Q: The target is a bacterial DUF4258 domain-containing protein: MQYFFSEHVFRRMAERSFSPNTIKEVIQNGKTIKEYPDDTPYPSRLILGYDGNRPIHVVSAYDQDDDMEYIITVYEPDTQLWTSDFTKRRN

The starting binder is a nanobody, numbered sequentially along its chain: QLQLVESGGGLVQAGGSMRLSCAASRNIDFMSVGWHRQAPGKQRELVAKILFGGTDYADSVKGRFTISRDNTKNTVYLQMNSLKVEDTAVYYCAAFDYEEDETYWGQGTQVTVSS

A: All the structures and binding effects discussed here are computed predictions, and none is an experimental measurement.

Q: Does the first candidate, G54L, cost us anything in binding to the target?

A: No, it gains a great deal of predicted binding and becomes the working design. Glycine at this CDR2 position only grazes the target's P41 and Y42, whereas leucine rests against both and reaches Y70. Covering those rings with a nonpolar side chain probably explains the gain. Elsewhere, binder D29 gains a salt bridge to target R11, and binder L51 leaves P41.

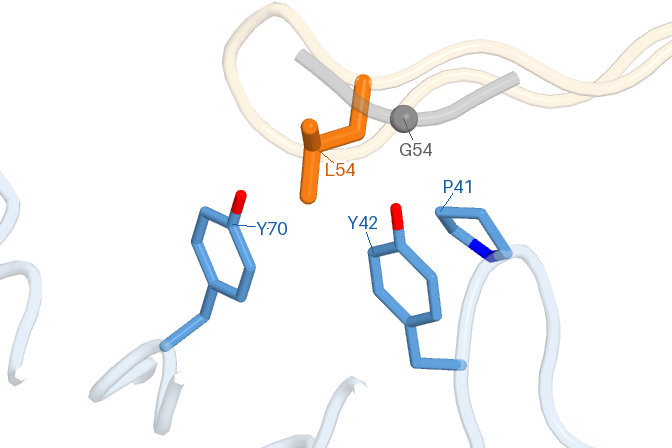
G54L beside target P41, Y42 and Y70, with the old side chain gray, the new one orange and target residues blue. Dashes in these pictures mark polar contacts in a single prediction; some don't hold up in repeat predictions, and the text doesn't count them.

Q: Will Y98F let the binder engage the target more strongly?

A: No, less strongly in the model, so tyrosine stays. Phenylalanine keeps this CDR3 position against the target's V59 and I72 but loses the hydrogen bond and packing with D39. The hydroxyl appears to matter.

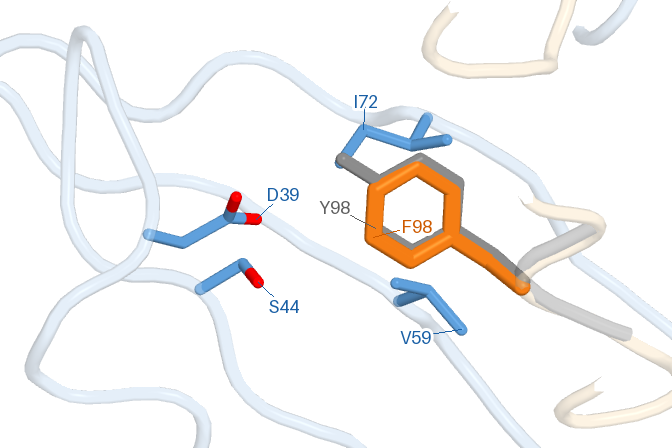
Y98F with target D39, S44, V59 and I72.

Q: What's the effect of L54R plus D56S on binding?

A: Negative, by prediction, and neither is kept. Arginine retains leucine's partners and adds a hydrogen bond to target Y70. Serine, also in CDR2, hydrogen-bonds to target T40 and touches P41. Binder D29, however, loses its salt bridge. A charge may suit this ring-lined patch less well than leucine, but either substitution could be responsible.

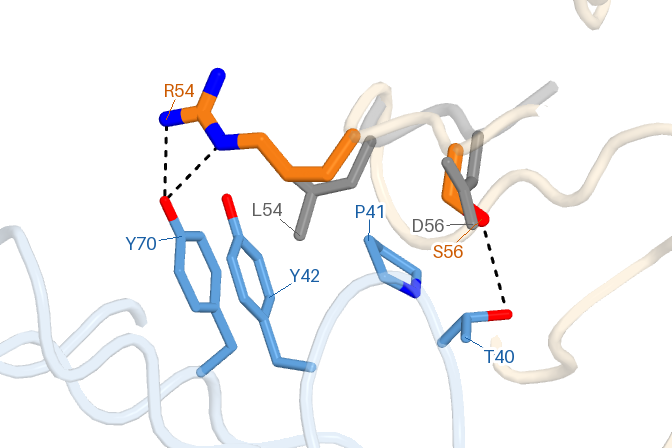
L54R and D56S with target T40, P41, Y42 and Y70.

Q: Is the E99H variant predicted to strengthen or weaken binding?

A: It is predicted to weaken it greatly, so glutamate stays. Histidine preserves this CDR3 residue's contacts with the target's T73, Y75 and R89, but the salt bridge to R12 disappears. That points to the negative charge as glutamate's key contribution.

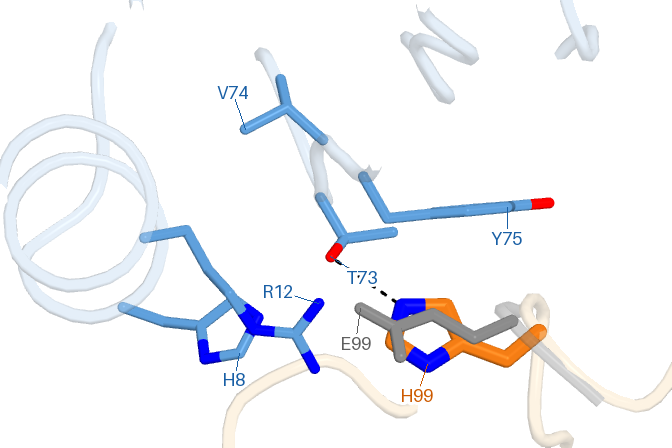
E99H with target R12, T73 and Y75.

Q: Can you tell me whether F30D damages the interface?

A: Yes, predicted binding suffers, and the candidate is set aside. Aspartate keeps this CDR1 position against target H8, adding a hydrogen bond to it and a salt bridge to R12. Meanwhile, binder D29 loses target R11, and binder E99 loses target T73. Another acid near R12 may unsettle the existing polar contacts.

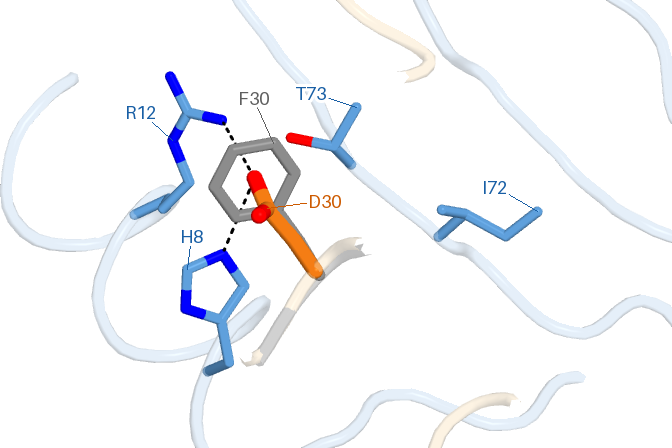
F30D with target H8, R12, I72 and T73.

Q: Does pairing F52L with L54S cost us any binding?

A: Yes, much of the predicted binding is lost, so the pair is dropped. In CDR2, F52 lies against the target's F4, S6 and I72, while leucine reaches only I72. Serine keeps target P41 but gives up Y42 and Y70. Binder K49 also loses its salt bridge to target D39. Shrinking both side chains probably removes too much packing, though their shares cannot be separated.

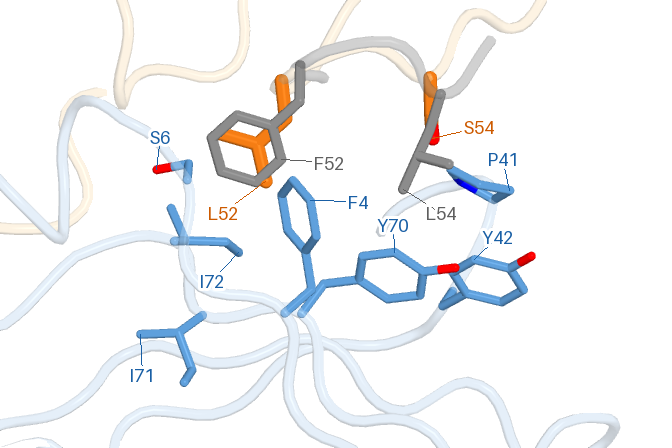
F52L and L54S with target F4, S6, P41, Y42, Y70 and I72.

Q: Will K49Y make the binder hold the target more strongly?

A: No, it is expected to hold less strongly, so lysine stays in CDR2. Tyrosine settles against the target's T40 and P41 and hydrogen-bonds to the T40 backbone. Those contacts apparently fail to replace lysine's salt bridge to target D39.

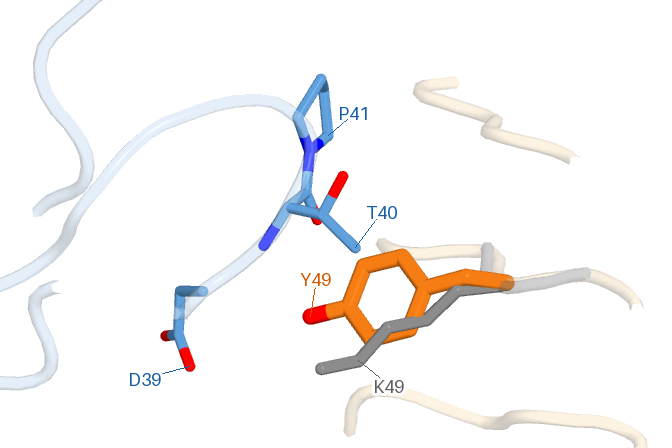
K49Y with target D39, T40 and P41.

Q: What does L51Y do to binding?

A: Negative, and strongly so in the prediction, so leucine stays. This CDR2 residue rests on target I72. Tyrosine keeps that contact, adds packing with the target's D39 and A61, and hydrogen-bonds to D39 and S44. Binder D101 loses a hydrogen bond to target Y36, but the contacts do not readily explain so large a drop. The bigger ring may fit poorly.

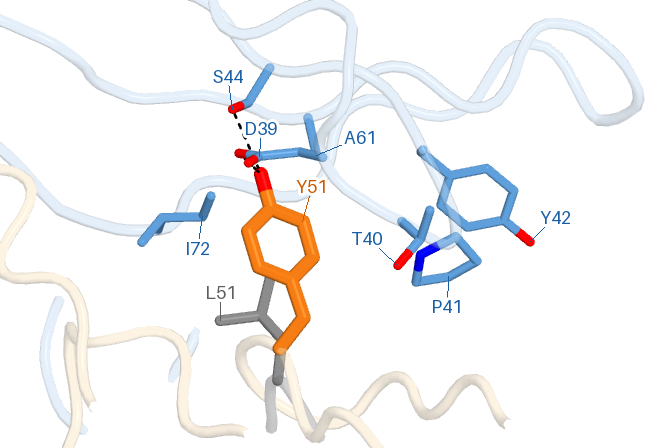
L51Y with target D39, S44, A61 and I72.

Q: Is K49L with F96I predicted to strengthen or weaken binding?

A: To weaken it substantially, and neither carries forward. Leucine cannot form the salt bridge to target D39 and only brushes T40 and P41. In CDR3, F96 leans on target Y36, whereas isoleucine finds no lasting partner. Both losses plausibly contribute.

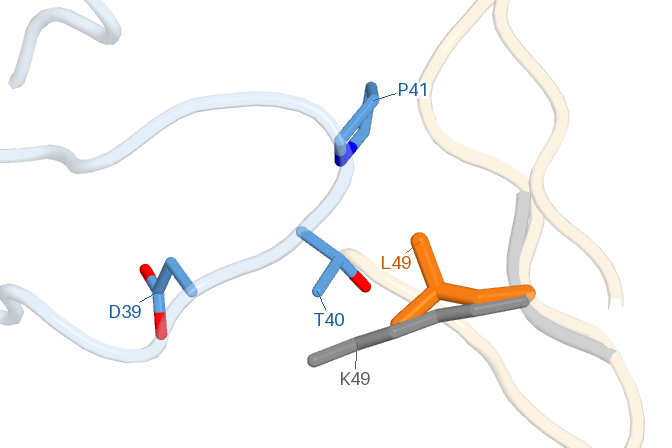
K49L with target D39, T40 and P41.

Q: Would you be able to say whether F30Y with F52L damages the interface?

A: It likely benefits binding, according to the model, and both substitutions join G54L in the working design. Tyrosine keeps target H8 and extends to I72 and T73. Leucine holds the target's F4 and I72 while giving up S6. Binder D56 also gains a hydrogen bond to target T40. Tyrosine's wider reach is a plausible explanation, but neither substitution appears alone, so the credit belongs to the pair.

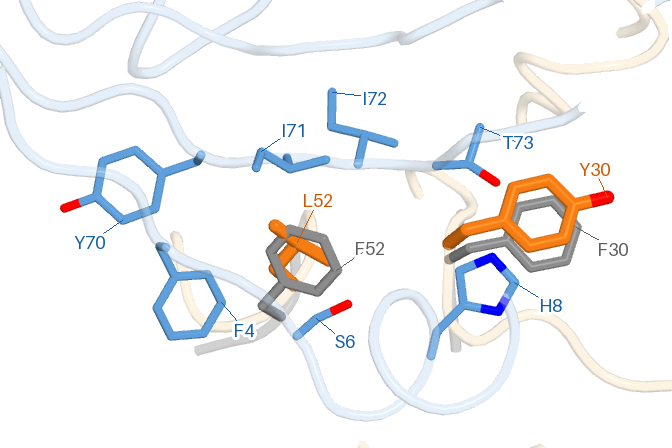
F30Y and F52L with target F4, S6, H8, I72 and T73.

Q: Do L52F and Y98L together cost us anything in binding?

A: Yes, the predicted loss is severe, and the working design stands. The model cannot place this binder reliably, so there are no new contacts to interpret. Phenylalanine at 52 is tolerated in earlier designs, which casts suspicion on removing Y98 and its contacts with the target's Y36, D39, V59 and I72.

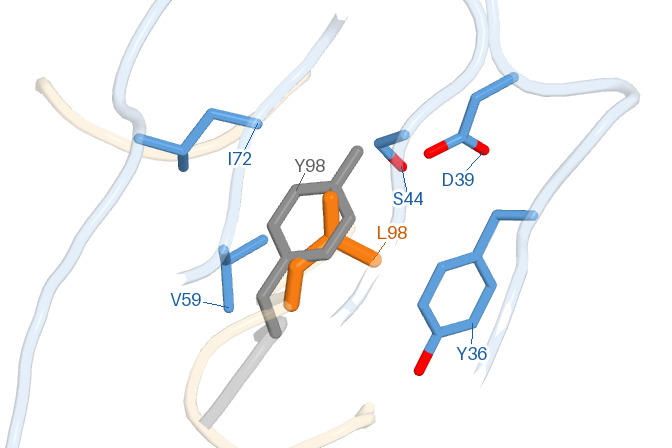
Y98L with target Y36, D39, V59 and I72.

Q: Will D29N plus L51F let the binder engage more strongly?

A: No, far less strongly by prediction, so both are left behind. Neutral asparagine in CDR1 loses the salt bridge to target R11. Phenylalanine meets target I72 just as leucine does, but the neighboring binder L52 slips off target F4. The missing charge and the extra bulk could each matter.

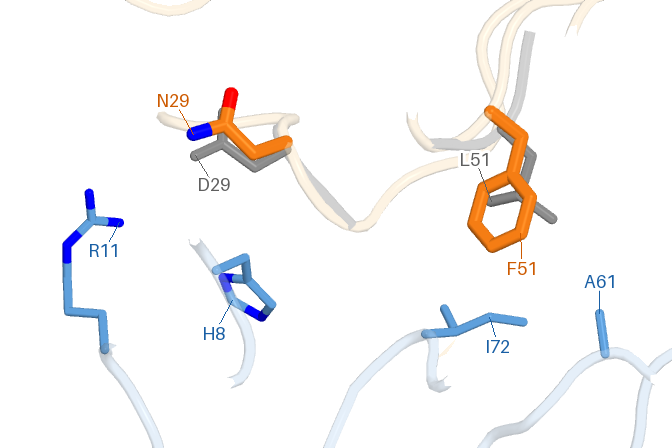
D29N and L51F with target H8, R11, A61 and I72.

Q: What's the effect of F96Y on binding?

A: Neutral, as modelled, so the working design keeps phenylalanine. Either ring lies against target Y36, and the added hydroxyl picks up no hydrogen bond to the target. Binder Y98 loses its packing against target D39 without evident cost.

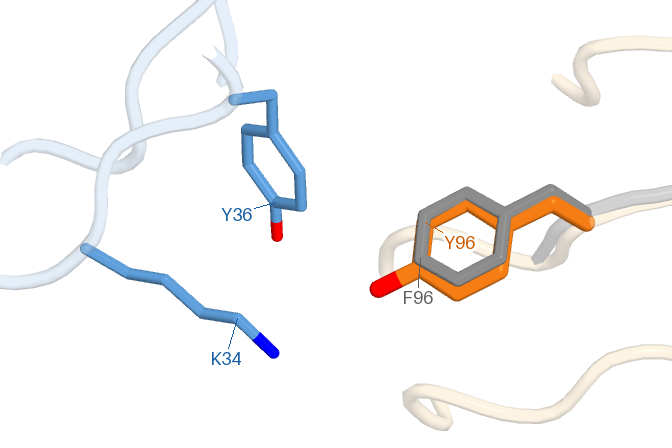
F96Y with target K34 and Y36.

Q: Is the variant with T55F and D101G predicted to strengthen or weaken binding?

A: Neither; predicted binding stays about the same, and the pair is not adopted. Position 55 in CDR2 only skims target P41 with either side chain. Glycine in CDR3 removes the salt bridge to target K34, while binder K49 gains a hydrogen bond to target T40. That bridge may be dispensable, unless the other changes mask its loss.

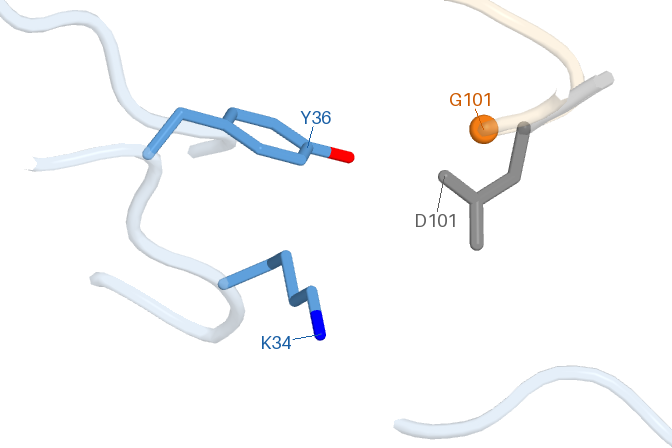
D101G with target K34 and Y36.

Q: Can you tell whether L52M with Y98K harms the interface?

A: Yes, computed binding suffers badly, so neither is kept. Methionine retains the target's F4 and I72 and adds Y70. Lysine forms a salt bridge with target D39 and still touches Y36 and V59, but loses I72. A charge pair seems a poor replacement for an aromatic ring on this partly nonpolar surface, although methionine may share the blame.

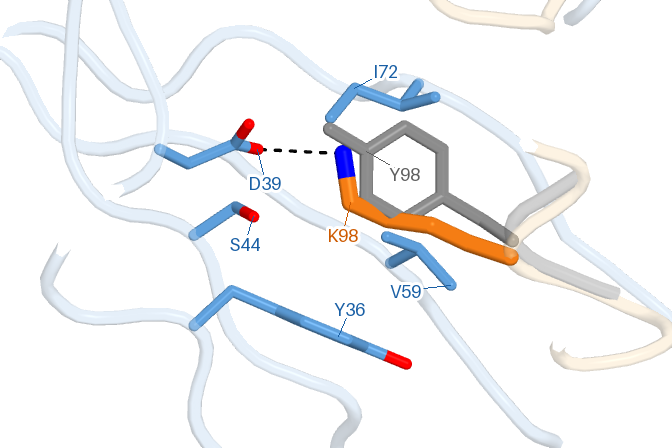
Y98K with target Y36, D39, V59 and I72.

Q: Does Y30Q with E100Q cost us any binding?

A: Yes, a large amount in the prediction, and the working design is unchanged. Q30 hydrogen-bonds to the target's H8 and R12 but no longer reaches I72. In CDR3, Q100 turns a glancing contact with target R89 into a backbone hydrogen bond. Elsewhere, the binder loses D29's salt bridge, L52's contact with target F4 and E99's hydrogen bond to target T73. The resemblance to F30D suggests that position 30 prefers a ring, though E100Q is not cleared.

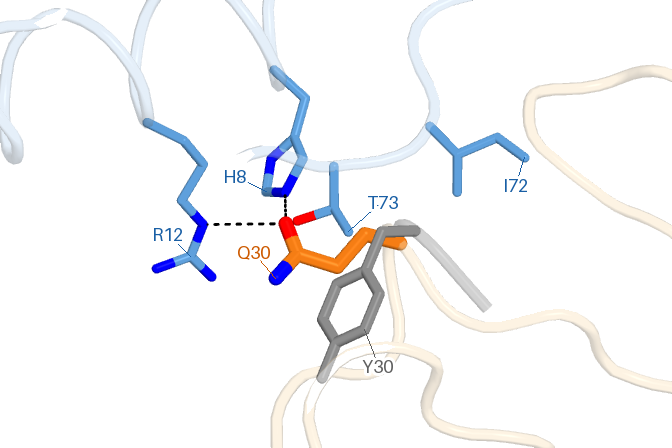
Y30Q with target H8, R12, I72 and T73.

Q: Will Y98L with E99Q let the binder engage the target more strongly?

A: No, predicted engagement is far weaker, and the candidate is discarded. No dependable arrangement of the complex emerges, so the new contacts are unknown. The pair removes both the tyrosine that bonds to target D39 and the charge that pairs with target R12, probably depriving CDR3 of its main anchors.

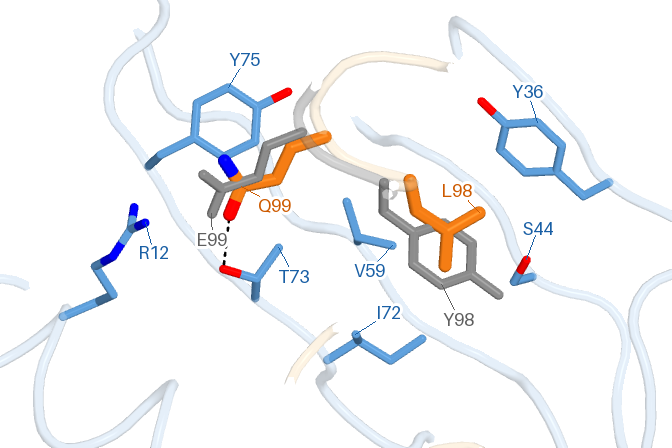
Y98L and E99Q with target R12, Y36, V59, I72, T73 and Y75.

Q: What's the effect of D29H with L52F?

A: Negative for predicted binding, so neither is adopted. Histidine loses the salt bridge to target R11 and hardly meets H8. Phenylalanine adds the target's S6 and I71 to F4 and I72, but binder Y30 loses I72. The lost charge is a plausible cause, and the two rings may also compete for room.

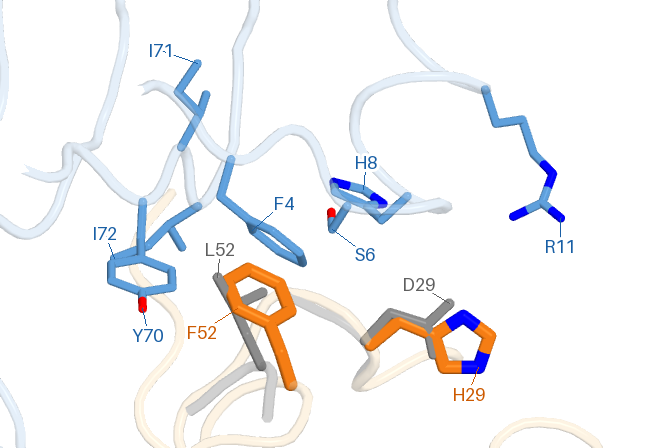
D29H and L52F with target F4, S6, H8, R11, I71 and I72.

Q: Which design comes out best overall?

A: The one carrying F30Y, F52L and G54L. Its predicted binding is far better than the starting binder's, and its interface is modelled with confidence. Its sequence is: QLQLVESGGGLVQAGGSMRLSCAASRNIDYMSVGWHRQAPGKQRELVAKILLGLTDYADSVKGRFTISRDNTKNTVYLQMNSLKVEDTAVYYCAAFDYEEDETYWGQGTQVTVSS

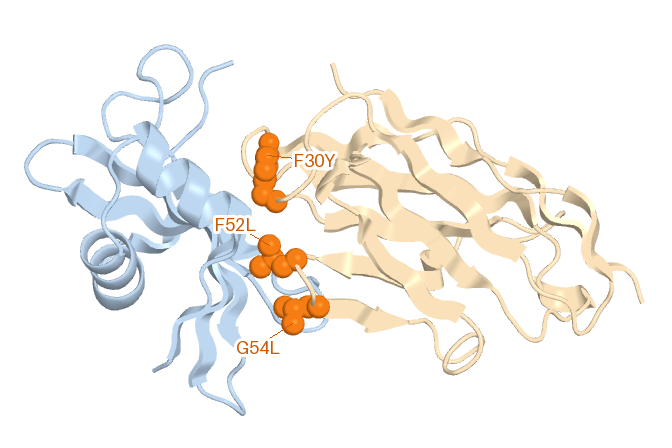
The whole final complex, with the target pale blue, the binder pale orange and the side chains that differ from the start as orange spheres.

Q: What does this target want from a binder?

A: The predictions favor close nonpolar packing supported by specific charge pairs. In CDR3, they favor tyrosine at 98, whose ring covers the target's V59 and I72 while its hydroxyl bonds to D39, and glutamate at 99 facing target R12. Lysine at 49 suits target D39. Aspartate at 29 appears to suit target R11, though that evidence comes from paired substitutions.

For packing, they favor leucine at 54 against the target's P41, Y42 and Y70, leucine at 51 against I72, and the binder's Y30 and L52 together across the target's F4, H8, I72 and T73. Binder position 96 accepts phenylalanine or tyrosine, and 55 and 101 look tolerant.

The predictions argue against removing the charges at 29, 49 or 99, replacing Y98, putting an aromatic ring at 51, or trading the packing side chains at 30 and 54 for small polar or charged ones. Extra contacts alone are a poor guide, since several candidates add hydrogen bonds and are still predicted to bind less well.